# Side-chain swaps in a minibinder against mitochondrial nucleoside diphosphate kinase

The starting design is a 90-residue, three-helix minibinder, and its target is mitochondrial nucleoside diphosphate kinase. Every structure and outcome here comes from computational prediction, and no binding was measured.

Target sequence: MFSRFARAFPKILASGASQRTFATVQKAFANPTSKKLIVGSSLLIGSAFATTSFVACENKSVPLVGLPGTNQERSFIAIKVSSTQRRLIGEIIARFEKKGFKLVGIKILVPTPEHAAKHYEDLNKKPFFNGLVKFFSSGAVVAMVFEGKDVVRTGRVLIGATDPSQSAPGTIRFDLCIETGRNIIHGSDSNESAAHEIALWFKEDEIANWVSTNPVYEKM

Starting design: GKKKFNAEEGLELLIRILTDVVYGHDGVLLELEQSGRLTEETLFEVYPDMKEDFINRVAKYDLTQEQKDAYMEAFYNVMSQFYEVAKAEQ

Structure prediction before any mutation:
Amino acid sequence: MFSRFARAFPKILASGASQRTFATVQKAFANPTSKKLIVGSSLLIGSAFATTSFVACENKSVPLVGLPGTNQERSFIAIKVSSTQRRLIGEIIARFEKKGFKLVGIKILVPTPEHAAKHYEDLNKKPFFNGLVKFFSSGAVVAMVFEGKDVVRTGRVLIGATDPSQSAPGTIRFDLCIETGRNIIHGSDSNESAAHEIALWFKEDEIANWVSTNPVYEKM
Amino acid sequence: GKKKFNAEEGLELLIRILTDVVYGHDGVLLELEQSGRLTEETLFEVYPDMKEDFINRVAKYDLTQEQKDAYMEAFYNVMSQFYEVAKAEQ
Repeated sequence: MFSRFARAFPKILASGASQRTFATVQKAFANPTSKKLIVGSSLLIGSAFATTSFVACENKSVPLVGLPGTNQERSFIAIKVSSTQRRLIGEIIARFEKKGFKLVGIKILVPTPEHAAKHYEDLNKKPFFNGLVKFFSSGAVVAMVFEGKDVVRTGRVLIGATDPSQSAPGTIRFDLCIETGRNIIHGSDSNESAAHEIALWFKEDEIANWVSTNPVYEKM
Repeated sequence: GKKKFNAEEGLELLIRILTDVVYGHDGVLLELEQSGRLTEETLFEVYPDMKEDFINRVAKYDLTQEQKDAYMEAFYNVMSQFYEVAKAEQ
């Protein structure tokens, strides 16, 4: 038995709107552009980012968004807590700390519609945008910043696969029985996303640049 | 290296990935529907996981940024139409 969305899916694929997106896909494969990025905003962001990395060490010089590729790499982790019944926030934090990551920022808030709109700004022309903004701003979120080597990639591994059939024992999603769509946990999916999300959710005075005195856990 | 795709193979791959994501997450959507909770709001509870799953599946292939962008637009189109299906129940 399938949900009404899955039952609609074949008809959606056949729709004129879908066929237009499929034509665009075919054009992208028929006439591929160079794999190299065009010099522009991506390169500018990367260059500025790389330059500031070596000025900051473990203290007051660490940039708000962290230093990708170093021990001061930072990732944004968020928990939508409006539907949790089992007090999972503390357990999720404990798992990141046991993996050796430092908690350097944390707050709980109900995002404003303006904040939600900025968070999803790349979708602002999609038909579902206003509904998504309303949903995101309708309930409390615990927003966190964790710091450590490879925290972006390792954080995603620790959280576990979003595909229910691919969940692994030892991940947050598997061990805490977090069902898709009920206790949403998010980790930044790239260093670029982490920088955007951290800067949107945190001010510099909301991040603590403290120094770990037990490096064994950071190297594990 | 990774396989290079012509236009037909690129579209076939997209449809396979879309199909895997939609039906792979349908167990959750069906459970919500059977409990009377499948609404436009609960679609947004599942949407982030579906998006991340789609991105992870696409990342397994050596695609240009233009090809990935075209894939993402097709994914957003499917989600937009699911949103309209959710609204039609009201």

The binder meets two regions of the target. Its first and third helices hold the target's N-terminal helices, including the aromatic side chains of F5, F9, F22 and F29. Its second helix lies along the main body of the enzyme, covering a hydrophobic patch at F128, L132 and F135 and reaching a charged area around R156, D163 and R173.

Each round makes one swap in the parent sequence, meaning the best design so far, and compares the two.

## Round 1: L14V

The binder bearing L14V is predicted to engage the target about as tightly as the parent sequence does. Leucine in the first helix touches the target's F22 and V25, whereas the shorter valine reaches only V25. The F22 contact seems dispensable, perhaps because binder L11 and I15 also cover that ring.

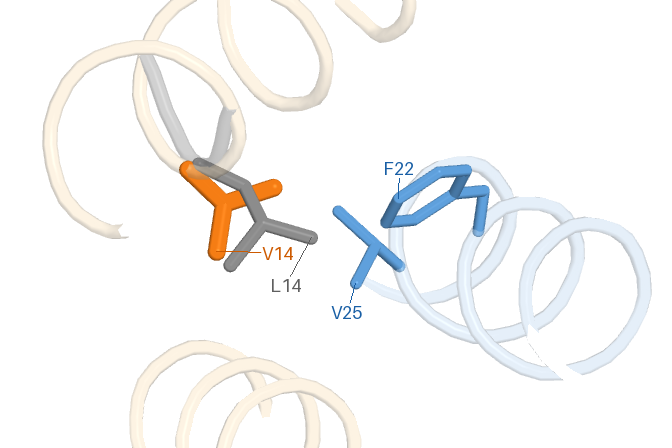
L14V beside target F22 and V25, with the old side chain gray, the new one orange and target residues blue. Here and below, any dashes link polar atoms that lie close in one sampled model; the description keeps to bonds found in a majority of the models.

## Round 2: L32M

For this binder, L32M is computed to be roughly binding-neutral. The leucine, also in the first helix, only grazes the target's R182, and methionine finds no consistent partner. Little is at stake at such a peripheral position.

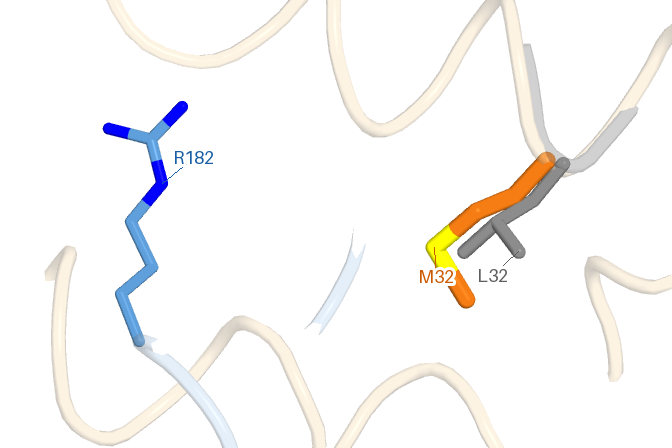
L32M with target R182.

## Round 3: A74E

Our model suggests that A74E hardly affects recognition of the target. Alanine in the third helix just brushes the target's T21. Glutamate reaches S18, T21 and F22 and hydrogen-bonds to S18, while the binder's first helix loses contacts with target F2 and V25. Gains and losses may cancel.

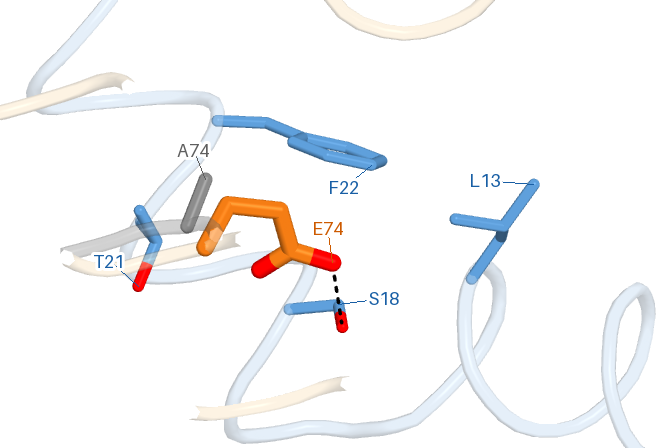
A74E with target S18, T21 and F22.

## Round 4: I55T

With I55T, the binder is expected to hold the target about as firmly as the parent sequence does. Isoleucine in the second helix sits at the fringe of the target's D189, and the smaller, polar threonine makes no lasting contact. A faint touch between a hydrocarbon and a carboxylate probably contributes little.

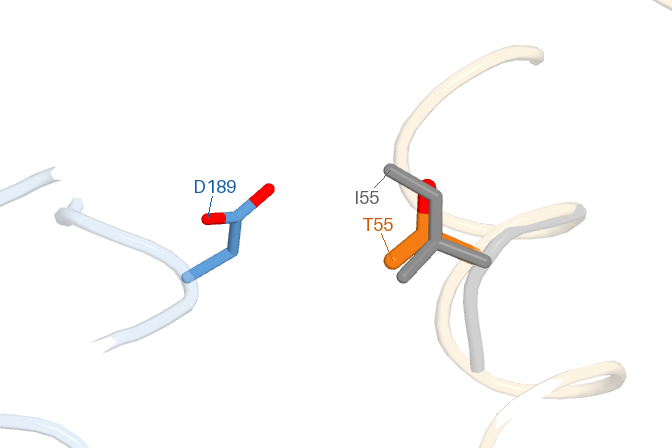
I55T with target D189.

## Round 5: L29S

L29S is predicted neither to help nor to hinder binding appreciably. Leucine in the first helix rests against the target's F5, while serine only skims S3 and F5. Several other binder side chains surround that ring, which may cushion the loss.

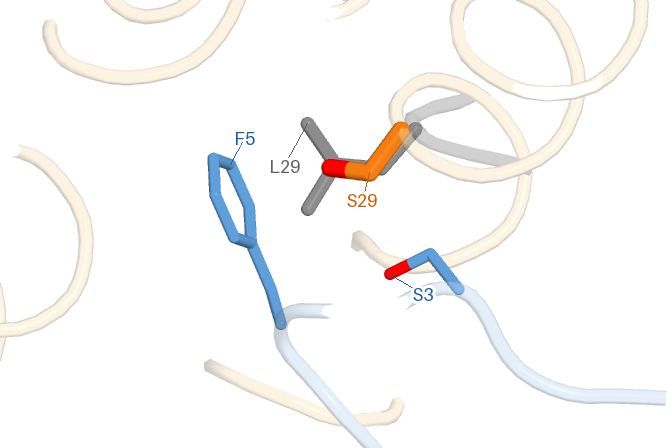
L29S with target S3 and F5.

## Round 6: A74L

The model indicates that A74L leaves recognition essentially unchanged. Leucine extends alanine's faint contact with target T21 into packing against S18, T21 and F22, but binder L14 loses its own contact with F22. As with glutamate, filling this space brings no evident net benefit.

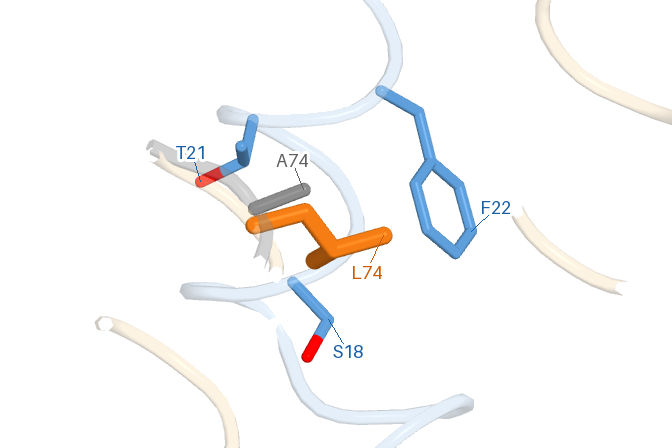
A74L with target S18, T21 and F22.

## Round 7: H25Y

The H25Y binder is predicted to engage the target about as well as the parent sequence. Histidine in the first helix lightly touches the target's loop at T162 and P164. Tyrosine lies along T162, D163 and P164, hydrogen-bonding to the T162 side chain and the loop backbone. The contacts do not explain why this brings no gain.

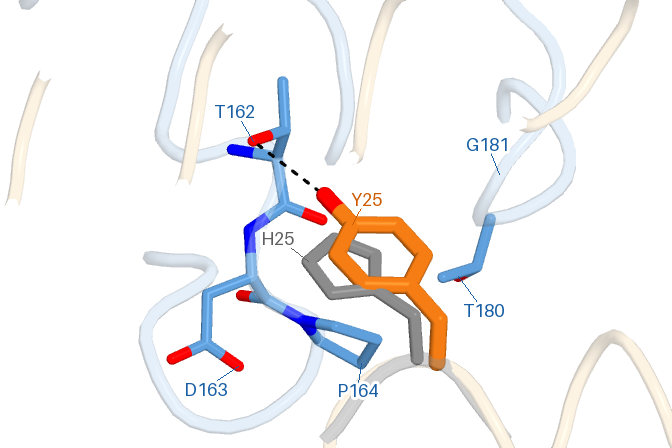
H25Y with target T162, D163 and P164.

## Round 8: F44L

In the prediction, F44L is close to binding-neutral. Phenylalanine in the second helix spans the target's F128, G131, L132 and F135. Leucine keeps all but F135, and binder Y47 picks up a contact with F128. The patch apparently accepts an aliphatic side chain as well as a ring.

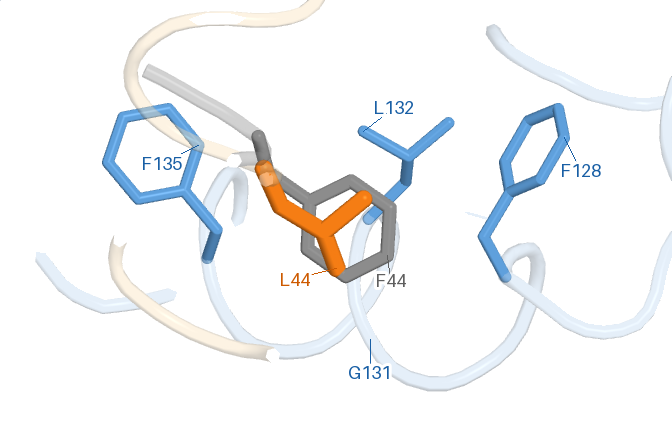
F44L with target F128, G131, L132 and F135.

## Round 9: Q67M

Our model suggests that Q67M makes little difference to recognition. Glutamine in the third helix lies against the target's A28 and F29 and hydrogen-bonds to the A28 backbone. Methionine keeps the packing without the bond, so either the bond is worth little or the more hydrophobic side chain compensates.

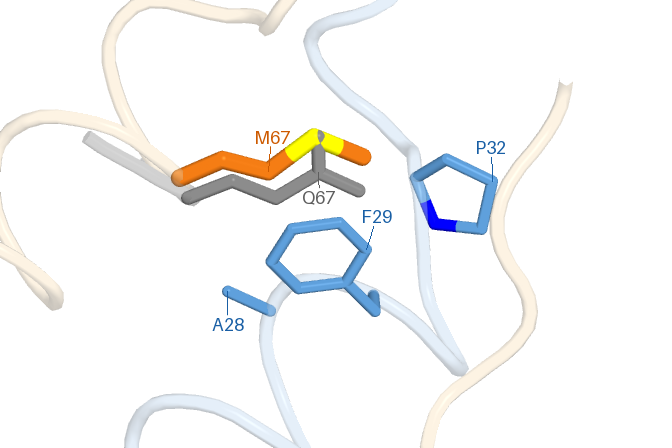
Q67M with target A28 and F29.

## Round 10: E41F

The binder carrying E41F has about the same predicted grip as the parent sequence. Glutamate in the second helix touches the target's F135, and phenylalanine spreads over K134, F135 and S138. An aromatic neighbor suits F135 in principle, yet the wider coverage yields no clear advantage.

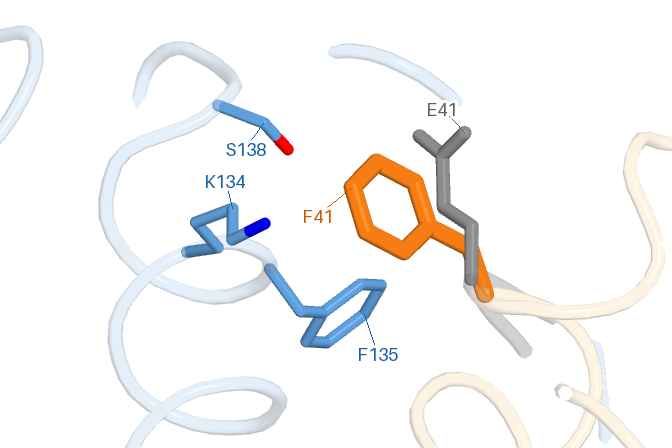
E41F with target K134, F135 and S138.

## Round 11: E31D

For this binder, E31D has almost no computed effect on binding. Glutamate in the first helix is just within reach of the target's E179, and the shorter aspartate withdraws. Separating like charges can help, but this pair is probably too loosely associated to matter.

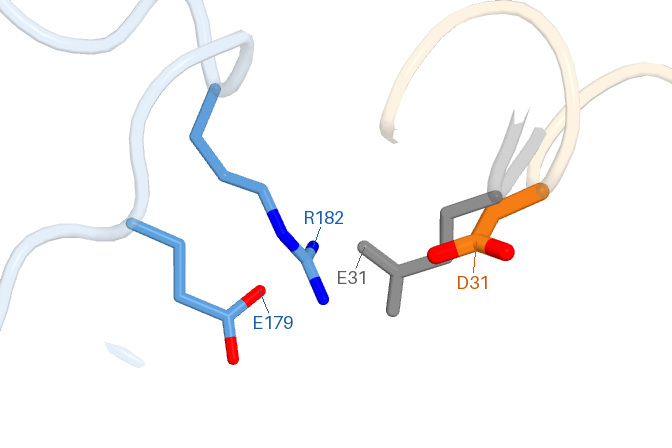
E31D with target E179 and R182.

## Round 12: Y83W

According to the model, recognition is much the same with Y83W. Tyrosine and tryptophan both sit against the target's P127 and F128 from the third helix. Either flat ring suits proline and phenylalanine, and the larger one finds no additional partner.

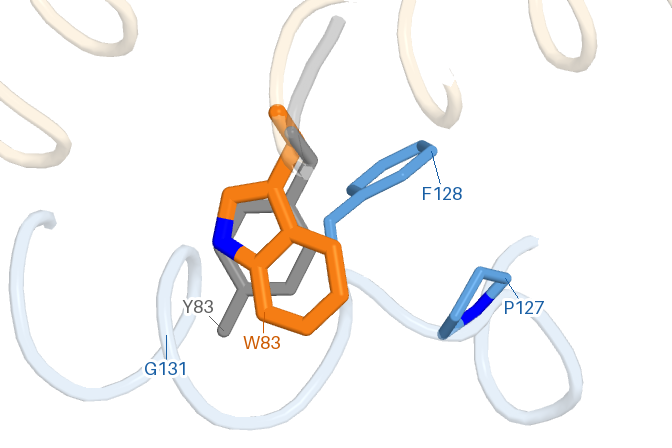
Y83W with target P127 and F128.

## Round 13: F82V

With F82V, the binder is expected to engage the target about as tightly as the parent sequence does. Phenylalanine in the third helix touches the target's F5, F9 and I12, and valine retains only F5. Binder T19 gains a contact with F9, which may partly offset the lost packing.

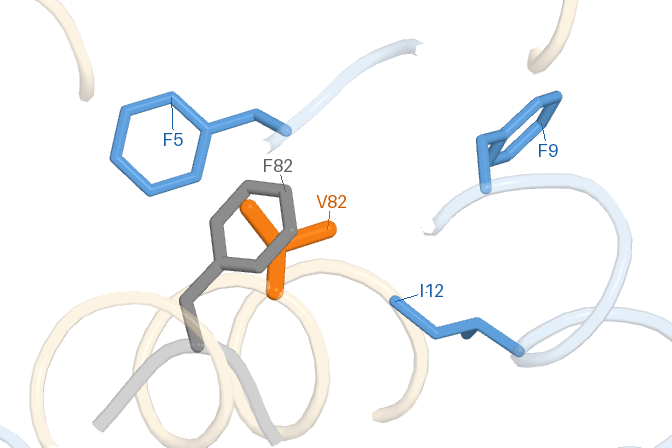
F82V with target F5, F9 and I12.

## Round 14: V46S

V46S comes out as roughly binding-neutral in the prediction. Neither valine nor serine at this second-helix position maintains contact with the target, so the change in polarity presumably goes unfelt at the interface.

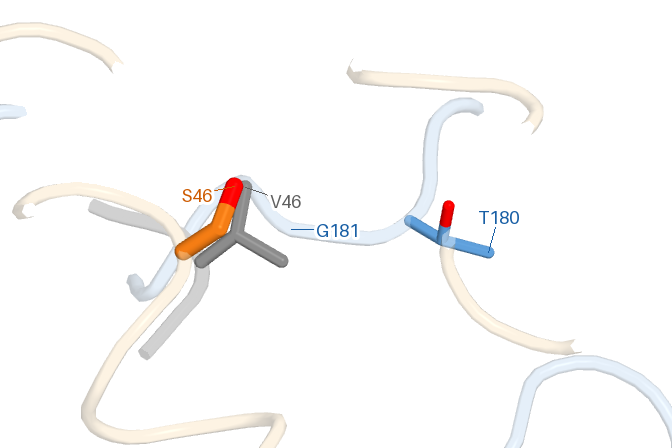
V46S with target T180 and G181.

## Round 15: A74T

Our model suggests that A74T has little bearing on recognition. Where alanine grazes the target's T21, threonine hydrogen-bonds to it and touches F22. Small, acidic, hydrophobic and hydroxyl-bearing residues thus fare alike here, suggesting a permissive position. None of the swaps so far is kept, and the parent sequence is still the starting design.

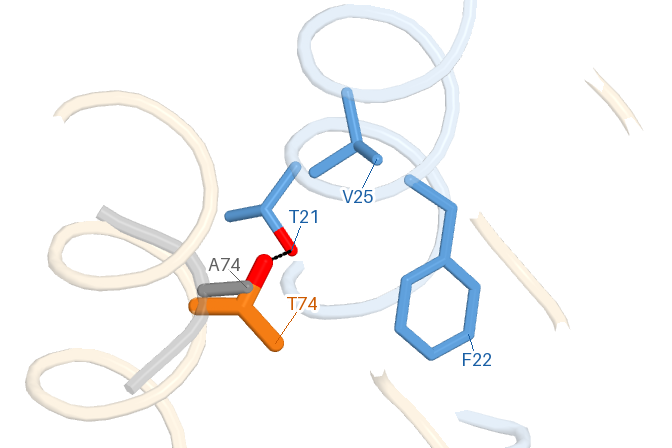
A74T with target T21 and F22.

## Round 16: P48M

The binder bearing P48M is predicted to engage the target more tightly than the parent sequence does. Proline in the second helix has no sustained contact, whereas methionine reaches the target's N183. Binder D49 also gains a contact with target R182, and binder Y76 with F128, although a few first-helix contacts fade.

The long, flexible side chain may fill space beside the hydrophobic patch. Replacing proline also restores a backbone NH, which could help the helix settle. This swap alone cannot separate the two effects. P48M enters the parent sequence.

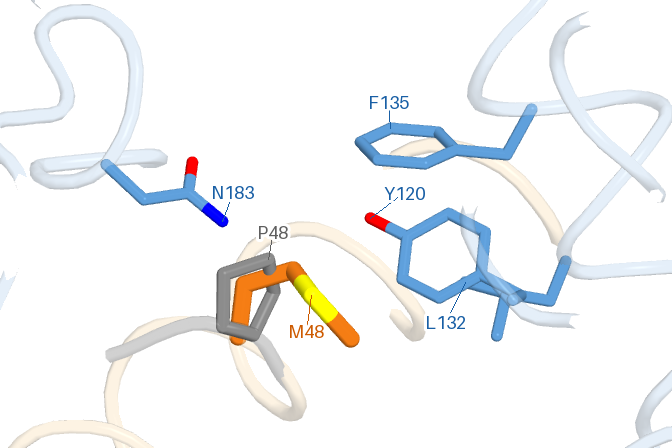
P48M with target Y120, L132, F135 and N183.

## Round 17: E52D

For this binder, E52D is predicted to help binding. In the parent sequence, which now carries M48, this second-helix glutamate touches the target's T162 and forms a salt bridge with R173. Aspartate gives up T162 but bridges both R156 and R173.

The charge is unchanged, so the likely advantage is geometric: one methylene fewer seems to place the carboxylate where both arginines can reach it. Binder H25 also gains a hydrogen bond to target T162, and binder E45 takes up a contact with R182 as D49 loses its own. E52D is kept.

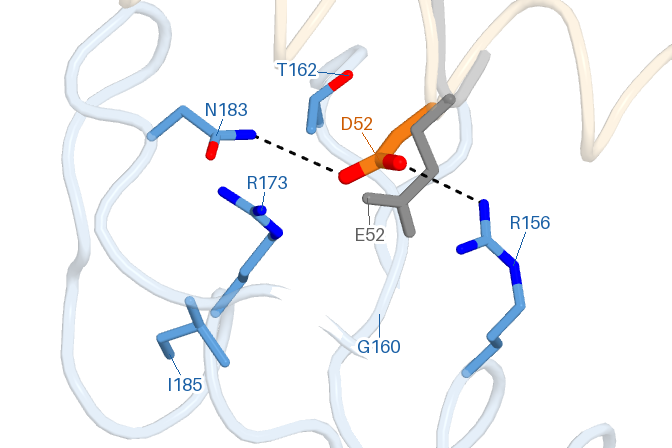
E52D with target R156, T162 and R173.

## The resulting design

The best design combines P48M and E52D. It is predicted to bind far better than the starting design, and its interface is modelled with confidence.

Final sequence: GKKKFNAEEGLELLIRILTDVVYGHDGVLLELEQSGRLTEETLFEVYMDMKDDFINRVAKYDLTQEQKDAYMEAFYNVMSQFYEVAKAEQ

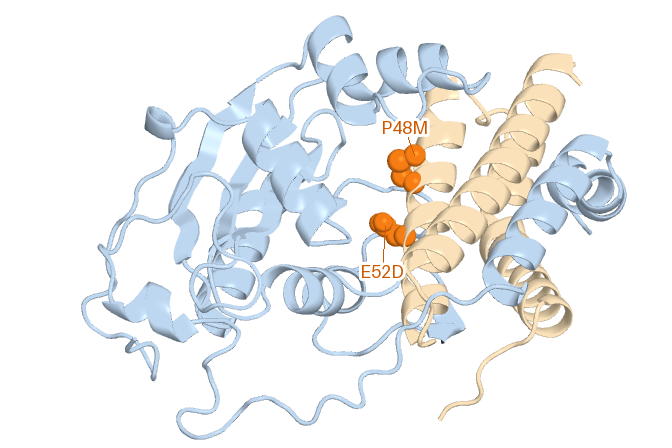
The final complex, with the target pale blue, the binder pale orange and the side chains changed by P48M and E52D as orange spheres.

## What this target wants from a binder

The predictions favor a close fit between the binder's second helix and the target's main body. At binder position 48 they prefer methionine to proline, and in the final model it lies against target L132 and N183. At position 52 they prefer aspartate to glutamate, paired with target R156 and R173. Binder D49 and E45 add salt bridges to target R173 and R182, so acidic side chains appear to suit this arginine-rich surface.

The rest of the modelled interface is largely hydrophobic. Binder F44 and Y83 cover the patch around target F128, with leucine and tryptophan as respective alternatives. Binder L11, I15, V22, Y23, Y71 and F82 hold the target's N-terminal aromatic rings, while D26, N77 and Q81 hydrogen-bond to its serines. Most of these positions are untested, so their importance is inferred from contacts. Trimming binder position 14, 29 or 82 singly is tolerated, but trimming them together may not be.

No swap is clearly harmful in these predictions, so the cautions are modest. Avoid returning to proline at binder position 48 or glutamate at 52, and expect little from peripheral positions such as 31, 32 and 46. Above all, avoid equating more contacts with better predicted binding: larger side chains at binder positions 25, 41 and 74 touch more of the target without a computed gain.